Q: How does a binder cover greasy side chains while satisfying the arginines around them? That is the problem at this site on an HD superfamily hydrolase from Desulfovibrionaceae.

The target is: MNTLAVVSTGSSPHEKAGSDIYPLENFWFPTFSGSLFDVLDHTTRDINIRDIAHSLSMQCRFGGHCQRYYSLAEHCVILSRLVDKRLALCALLHEAAHAYVQEMSVPLRPLLEGYQELAQRIWGTVAKRFHLPATLPEAIRKSDLRLLATEIEFLLLPTPKPWLPGVRPYTLEALGIKHSKQLGLLPREARQHYLERFAELVV

The starting 74-residue minibinder is: PDLSAISSIDIGDYPFPSERSRELARQLQAALNEVRALLASDDSDDERLDRLFDEVIALKNQLEASVAEDEAAA

In silico complex, binder last:
């Protein structure tokens, strides 16, 4: 499927007057809340926490190669509990730009011309909306990397060589869970937890 | 004071020095209580929830500004 998030019924190979508006001539798409989000022309007023929570809950990490469903929303809730309380809201929201420009795997991103600039621009609008630093604090990056190592350990099959050598995973106790099978909330539950966590942290 | 150190459950009772800050904090608490109630119910009132989240963000920003004024006056 090569269409944008605002799906048209596909381009026709036939030349006709009044042809489909495909590919789109503008860069907006409808969001979960029923708003329109223009990828190139938006303001802080276009940033809606319900859209973020929903979209992140519907996006599986690892490009869907994990052994069971595991969302960006669940990742963000967990990270928000692993960092210092003063950083928790920023950690919860650190993936929010991906509600508007979908997450691409790390090795793919530099091959997609314009992706990183667009994602960074959208992050800037999110950060402004929620009064967060435009540059992600290093403590969040460090905790995010350790959480990634944890997720790799529990959600991916072993690889012939380490993906993140030297990075120590968190324990199940540090995550506040008893079994790794507690990872993998389905989208509706992950969305609910995300919104509840936001309400806890927004002060 | 660092607002992030104050629980969102107790923000309305925090003894901010100015009446303006205390009133904003009470309004923020009330809005957060309503958000929590809506999230706890299975009833989907999406427009009301959107309005409340916008209100919470606006009140938090107003409270931050008011607290900064209190500290500058101290």
């Amino acid at each position: 499927m090569n269409t944008l998030a605002v799906v048209s019924t596909g381009s026709s190979p036939h030349e006709k007057a009044g042809s489909d508006i495909y590919p789109l001539e503008n860069f907006w798409f409808p969001t979960f809340s029923g708003s329109l989000f223009d990828v190139l022309d938006h303001t802080t007023r276009d940033i809606n926490i319900r859209d973020i929570a929903h979209s992140l809950s519907m996006q599986c990490r690892f490009g869907g190669h994990c052994q069971r469903y595991y969302s960006l929303a669940e990742h963000c809730v967990i990270l928000s509990r692993l960092v210092d309380k003063r950083l928790a809201l920023c950690a919860l929201l650190h993936e929010a730009a991906h509600a508007y420009v979908q997450e691409m795997s790390v090795p793919l991103r530099p091959l997609l011309e314009g992706y990183q600039e667009l994602a960074q621009r959208i992050w800037g609008t999110v950060a402004k909306r929620f009064h967060l630093p435009a540059t992600l604090p290093e403590a969040i990056r460090k905790s995010d990397l350790r959480l990634l190592a944890t997720e790799i350990e529990f959600l991916l099959l072993p690889t012939p060589k380490p993906w993140l050598p030297g990075v120590r995973p968190y324990t199940l106790e540090a995550l506040g869970i008893k079994h790794s099978k507690q990872l993998g909330l389905l989208p509706r539950e992950a969305r609910q937890h995300y919104l509840e966590r936001f309400a806890e942290l927004v002060v | 004071p660092d607002l992030s150190a104050i629980s969102s459950i107790d923000i309305g009772d925090y003894p901010f020095p100015s009446e303006r800050s205390r009133e904003l904090a009470r309004q923020l608490q009330a809005a957060l209580n309503e958000v929590r109630a809506l999230l706890a119910s299975d009833d989907s009132d999406d427009e009301r929830l959107d309005r409340l989240f916008d209100e919470v963000i606006a009140l938090k920003n107003q409270l931050e500004a008011s607290v900064a004024e209190d500290e500058a006056a101290a």

A: That binder is the first working design, and each mutant builds on the best so far. Every structure here, like every gain, loss or tie, is computed rather than measured.

Q: Is binding preserved with p.Ala5Tyr and p.Phe53Gln?

A: No, predicted binding falls sharply, with no reliable pose. Binder Phe53, on helix 2, normally lies against target Ile49, Arg50, Leu195 and Phe198. Polar glutamine probably suits that largely greasy patch poorly, though the loop mutation at position 5 may contribute.

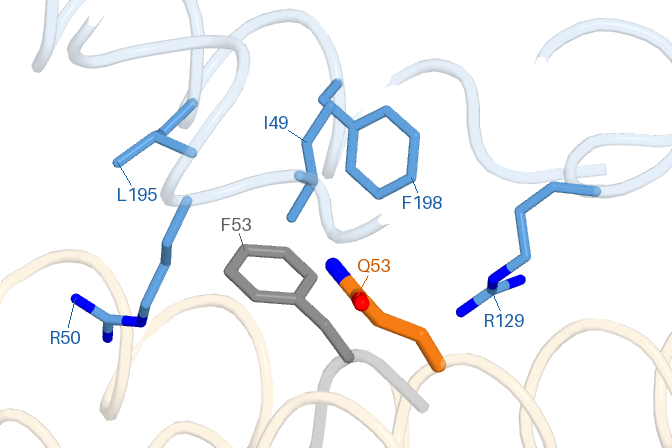
Binder p.Phe53Gln beside target Ile49, Arg50, Leu195 and Phe198, with the old side chain gray, the new orange and the target blue. Throughout, dashed lines are the polar contacts of just the one model drawn; the description keeps to bonds found in a majority of the models.

Q: Do p.Leu28Phe, p.Val35Thr, p.Ile57Val and p.Glu64Asp improve binding, or are they a liability?

A: They're a serious predicted liability, leaving the binder's placement uncertain. Its Ile57 covers target Arg129, Phe130 and Phe198. Valine may underfill that space, but no single mutation can be blamed.

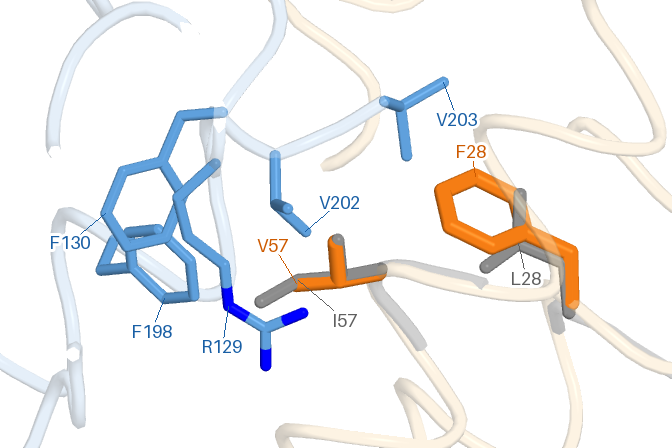
Binder p.Ile57Val and p.Leu28Phe, overlaid on the earlier pose, near target Arg129, Phe130, Phe198 and Val203.

Q: Do p.Ser8Glu, p.Leu32Met, p.Val35Ala and p.Lys60Glu favour binding or disfavour it?

A: They strongly disfavour it in the model, and no convincing complex emerges. Binder Ser8 hydrogen-bonds to the backbone of target Glu200, while Lys60 meets target Val202 and Val203. New acids might be repelled near Glu200 and the chain's end.

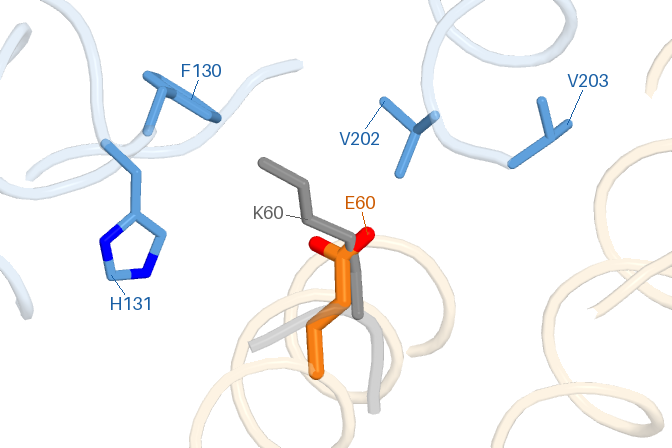
Binder p.Lys60Glu near target His131, Val202 and Val203.

Q: Is binding preserved with p.Asn61Phe?

A: Preserved and improved, the prediction says, so this becomes the working design. This helix 2 position trades a hydrogen bond to target His131 for packing across Arg129, Phe130 and His131, presumably burying more surface. Binder Glu64 picks up a hydrogen bond to that histidine.

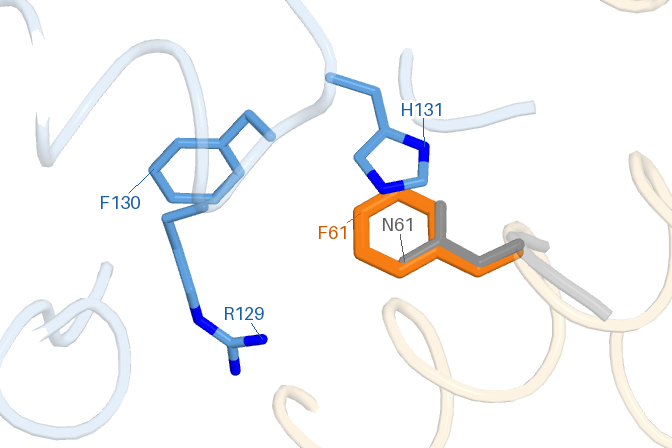
Binder p.Asn61Phe beside target Arg129, Phe130 and His131.

Q: Is p.Lys60Phe an improvement or a liability?

A: A severe predicted liability, without a trustworthy pose. The lysine rests on target Val202 and Val203 and hydrogen-bonds to the Val202 backbone. A phenyl ring cannot donate that bond, which may explain the loss.

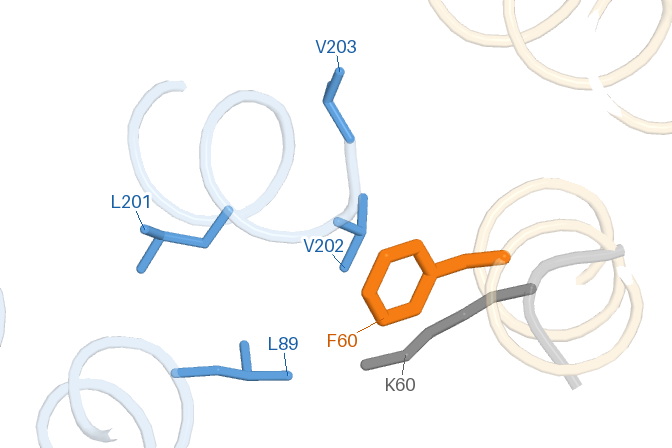
Binder p.Lys60Phe near target Leu201, Val202 and Val203.

Q: Do p.Asp2Ser, p.Leu28Ile, p.Leu32Phe and p.Phe53Trp favour binding?

A: They heavily disfavour modelled binding, leaving the complex unresolved. Serine cannot keep binder Asp2's salt bridge to target Arg86, and bulkier residues at 32 and 53 may crowd target Ala199 and Phe198.

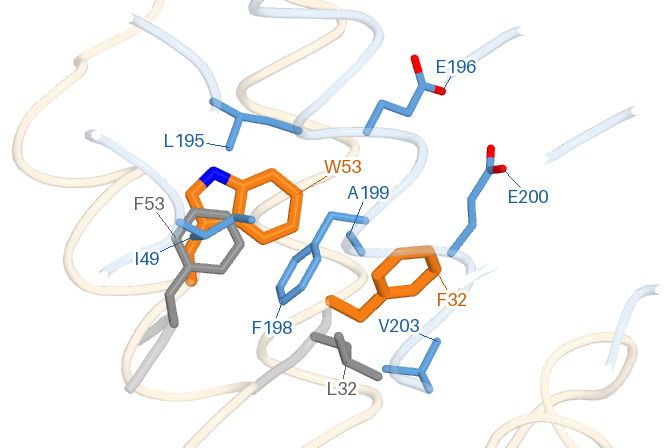
Binder p.Phe53Trp and p.Leu32Phe near target Ile49, Leu195, Phe198 and Ala199.

Q: Does binding survive p.Arg36Gln, p.Leu39Lys, p.Ile57Gln and p.Glu64Ser?

A: No, it's predicted to drop steeply, with no dependable arrangement. Binder Leu39, on helix 1, normally contacts target Leu195 and Glu196. Making it and Ile57 polar plausibly spoils their packing, and Ser64 may not reach target His131.

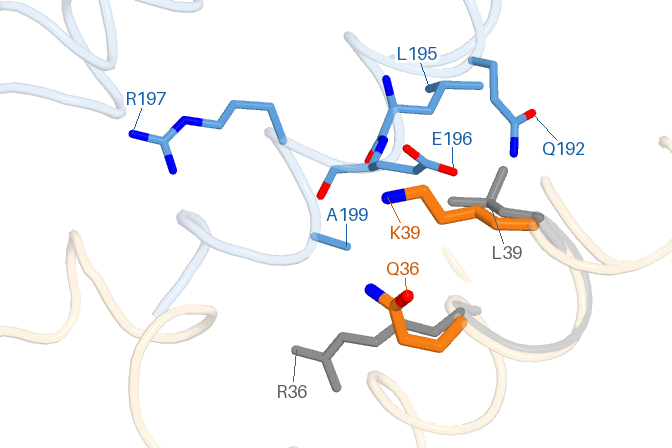
Binder p.Leu39Lys and p.Arg36Gln, overlaid on the earlier pose, near target Gln192, Leu195, Glu196 and Ala199.

Q: Do p.Ala5Gly, p.Leu28Gln, p.Leu32Gln and p.Asp50Arg help or hurt?

A: They hurt badly in the model, which cannot place the binder securely. Its Asp50 pairs with target Arg50, so charge reversal probably brings repulsion. The leucines touching target Val203 and Ala199 also go.

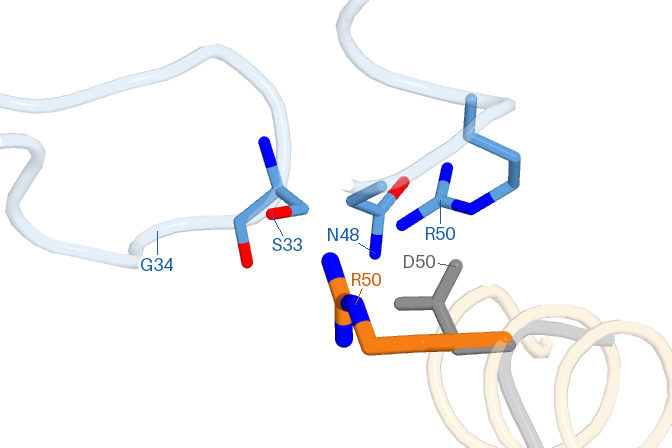
Binder p.Asp50Arg, overlaid on the earlier pose, near target Asn48 and Arg50.

Q: Does p.Asp50Glu favour binding or disfavour it?

A: It greatly disfavours predicted binding, and no pose is credible. The aspartate, on helix 2, both hydrogen-bonds to target Asn48 and bridges to Arg50. Glutamate keeps the charge but adds a methylene, suggesting that reach matters too.

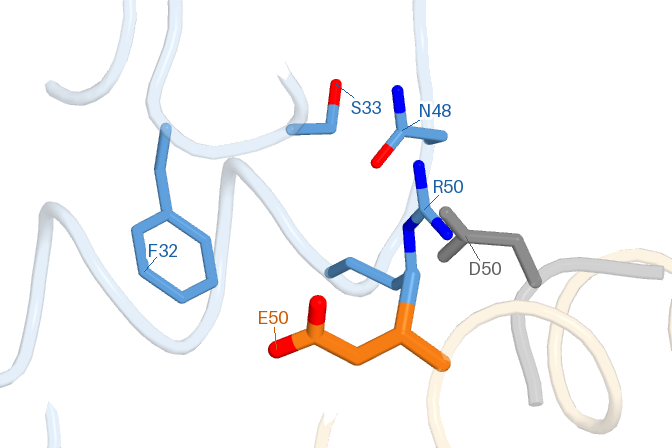
Binder p.Asp50Glu near target Ser33, Asn48 and Arg50.

Q: Is binding preserved with p.Ala5Trp and p.Phe53Ala?

A: No, it's computed to be much weaker, with the docking uncertain. Removing the binder's ring probably leaves a hollow against target Ile49, Leu195 and Phe198, although position 5 again changes alongside it.

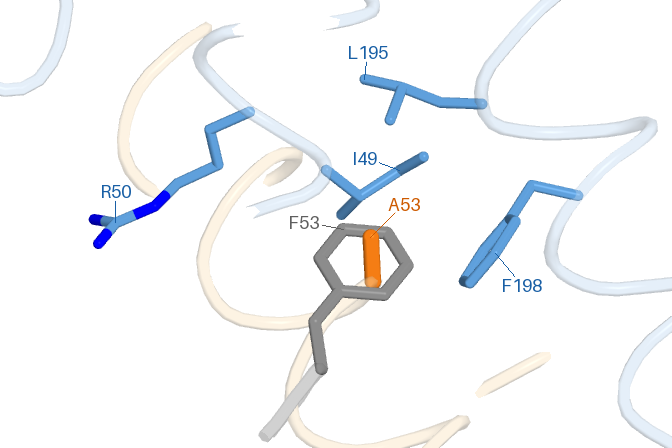
Binder p.Phe53Ala beside target Ile49, Leu195 and Phe198.

Q: Are p.Asp46Gln and p.Phe53Glu an improvement or a liability?

A: A major predicted liability, with no settled complex. Binder loop residue 46 loses the charge that pairs with target Arg50, while position 53 offers an acid to a greasy patch. Either could be costly.

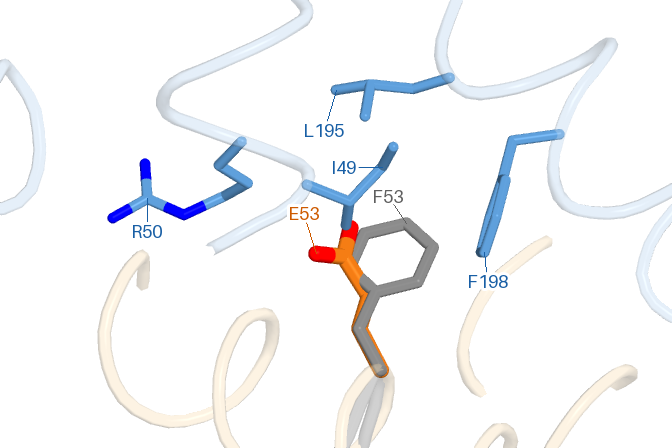
Binder p.Phe53Glu, overlaid on the earlier pose, near target Ile49, Arg50, Leu195 and Phe198.

Q: Does p.Leu32Val favour binding or disfavour it?

A: Neither, it seems from the prediction. Both side chains reach target Ala199 from helix 1, though binder Ser8 loses packing against target Glu200 and Val203. The working design still carries only p.Asn61Phe.

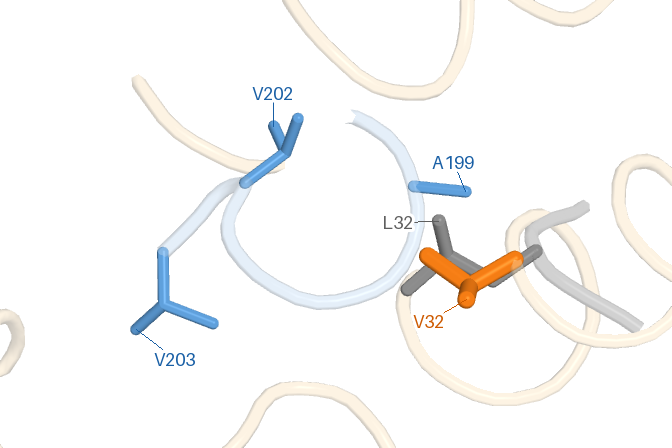
Binder p.Leu32Val near target Ala199, Val202 and Val203.

Q: Is binding preserved with p.Ala5Leu?

A: Preserved and improved in the model, so it's kept. This loop alanine only grazes target Lys85, whereas leucine lies against Lys85 and Arg86, probably using their hydrocarbon stems. Binder Lys60 gives up packing against target Val202.

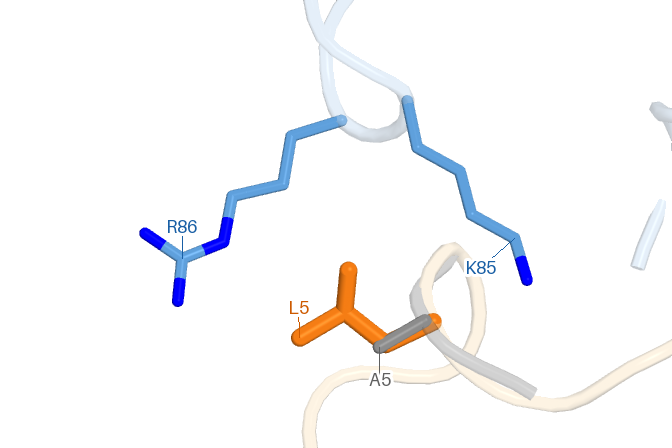
Binder p.Ala5Leu beside target Lys85 and Arg86.

Q: Do p.Ile11Val and p.Ala58Asp improve binding, or are they a liability?

A: They improve predicted binding, and both join the working design. Binder loop position 11 still touches target Val203, while the previously idle position 58 on helix 2 gains salt bridges to target Arg45 and Arg129. Those are a plausible cause, but neither mutation appears alone.

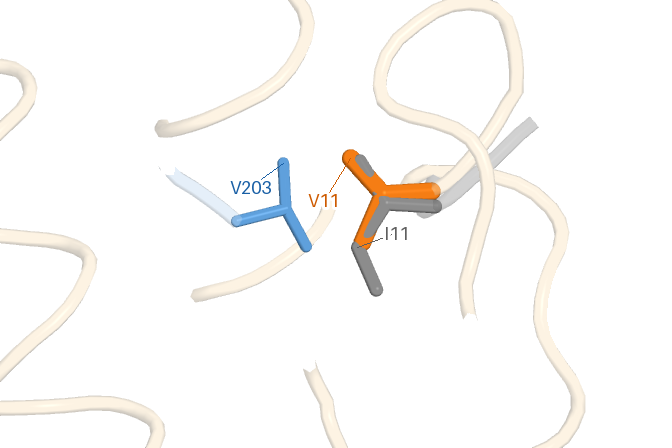
Binder p.Ile11Val beside target Val203.

Q: Does p.Arg36Phe favour binding or disfavour it?

A: It disfavours modelled binding and isn't kept. Where arginine merely brushes target Ala199 from helix 1, the ring presses against Ala199 and Glu200. However, binder Asp2 and Leu5 lose their hold on the target's Lys85–Arg86 patch, perhaps outweighing the new packing.

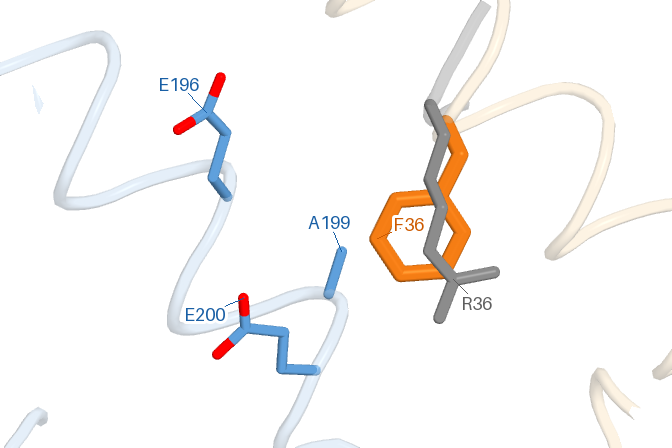
Binder p.Arg36Phe near target Glu196, Ala199 and Glu200.

Q: Is binding preserved with p.Asp10His, p.Arg36Phe, p.Asp43Gly and p.Glu47Pro?

A: It's predicted to improve, and all four are carried forward. Binder Phe36 meets target Ala199, but His10, Gly43 and Pro47 make little or no contact. In the loop between the helices, binder Asp42 gains a salt bridge to target Arg188 and Ser44 a hydrogen bond to target Arg191, while binder Asp46 and Leu32 release target Arg50 and Ala199, respectively. Glycine and proline may reshape that loop. Since p.Arg36Phe alone does harm, the gain apparently depends on its companions.

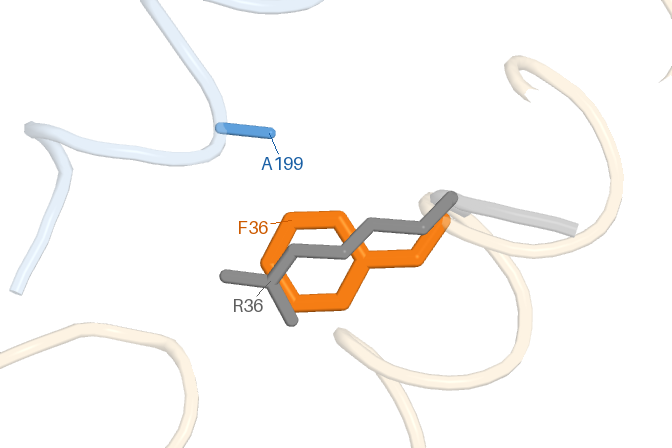
Binder p.Arg36Phe beside target Ala199.

Q: Does p.Ser4Asp improve binding, or is it a liability?

A: It's a predicted liability. Either loop residue only skims target Lys85, Arg86 and Val203, so the acid earns no salt bridge. Binder Leu3 slips off target Val203 and Leu5 off target Lys85, hinting at a disturbed loop.

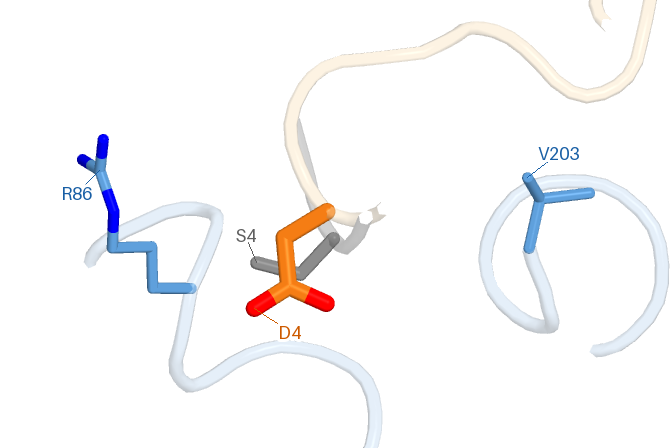
Binder p.Ser4Asp near target Arg86 and Val203.

Q: Do p.Ser4Gln, p.Leu28Phe, p.Ile57Trp and p.Glu64Asn favour binding?

A: They strongly disfavour it in the model. Binder Trp57 adds contact with target Leu89 and Val202, and Phe28 settles against target Val202 and Val203. Yet position 64 loses its hydrogen bond to target His131, and binder Asp2 and Leu5 let go of the Lys85–Arg86 patch. Those losses may outweigh the extra packing.

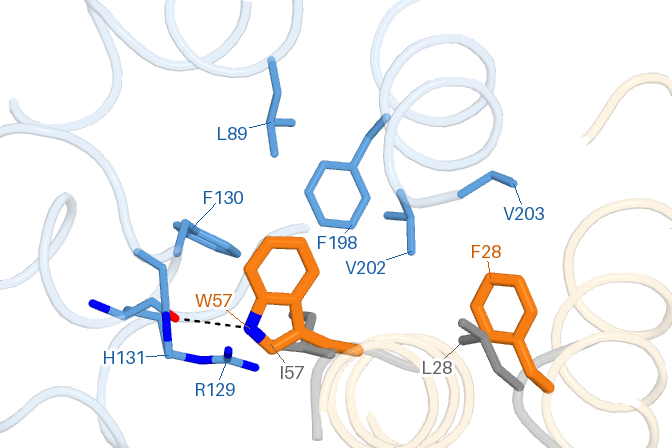
Binder p.Ile57Trp and p.Leu28Phe near target Leu89, Arg129, Phe130, Phe198 and Val202.

Q: Which design is best overall?

A: The one carrying p.Ala5Leu, p.Asp10His, p.Ile11Val, p.Arg36Phe, p.Asp43Gly, p.Glu47Pro, p.Ala58Asp and p.Asn61Phe. Its predicted binding is far better than the starting design's, and its interface is modelled with confidence.

Its sequence is: PDLSLISSIHVGDYPFPSERSRELARQLQAALNEVFALLASDGSDDPRLDRLFDEVIDLKFQLEASVAEDEAAA

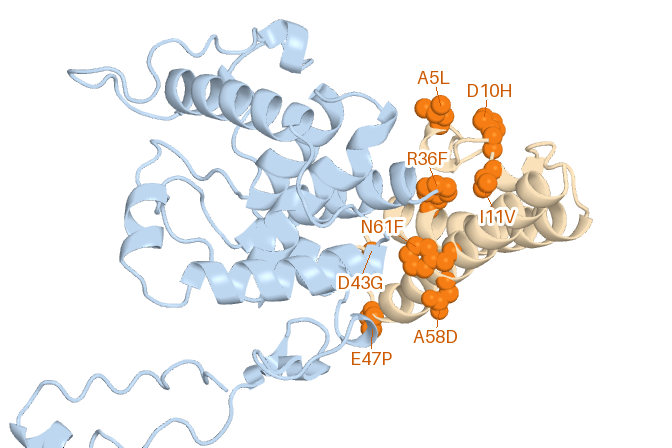
The final complex, with the target pale blue, the binder pale orange and side chains differing from the start as orange spheres.

Q: What does this target want from a binder?

A: The predictions favour a hydrophobic centre, with binder Leu39, Phe53, Val56 and Ile57 covering target Ile49, Phe130, Leu195, Phe198 and Val202. Phenylalanine at 61 and leucine at 5 extend that packing, and each helps as a single mutation. Around it they favour acids facing target arginines, at binder positions 2, 42, 45, 50, 54 and 58, plus hydrogen bonds from Ser8, Ser44, Lys60 and Glu64.

They argue against lengthening binder Asp50, replacing Lys60 with phenylalanine or putting aspartate at 4. Phe53 and Ile57 look best left alone, though that evidence comes only from combined mutations. They also discourage added bulk that costs the binder its hold on target Lys85 and Arg86.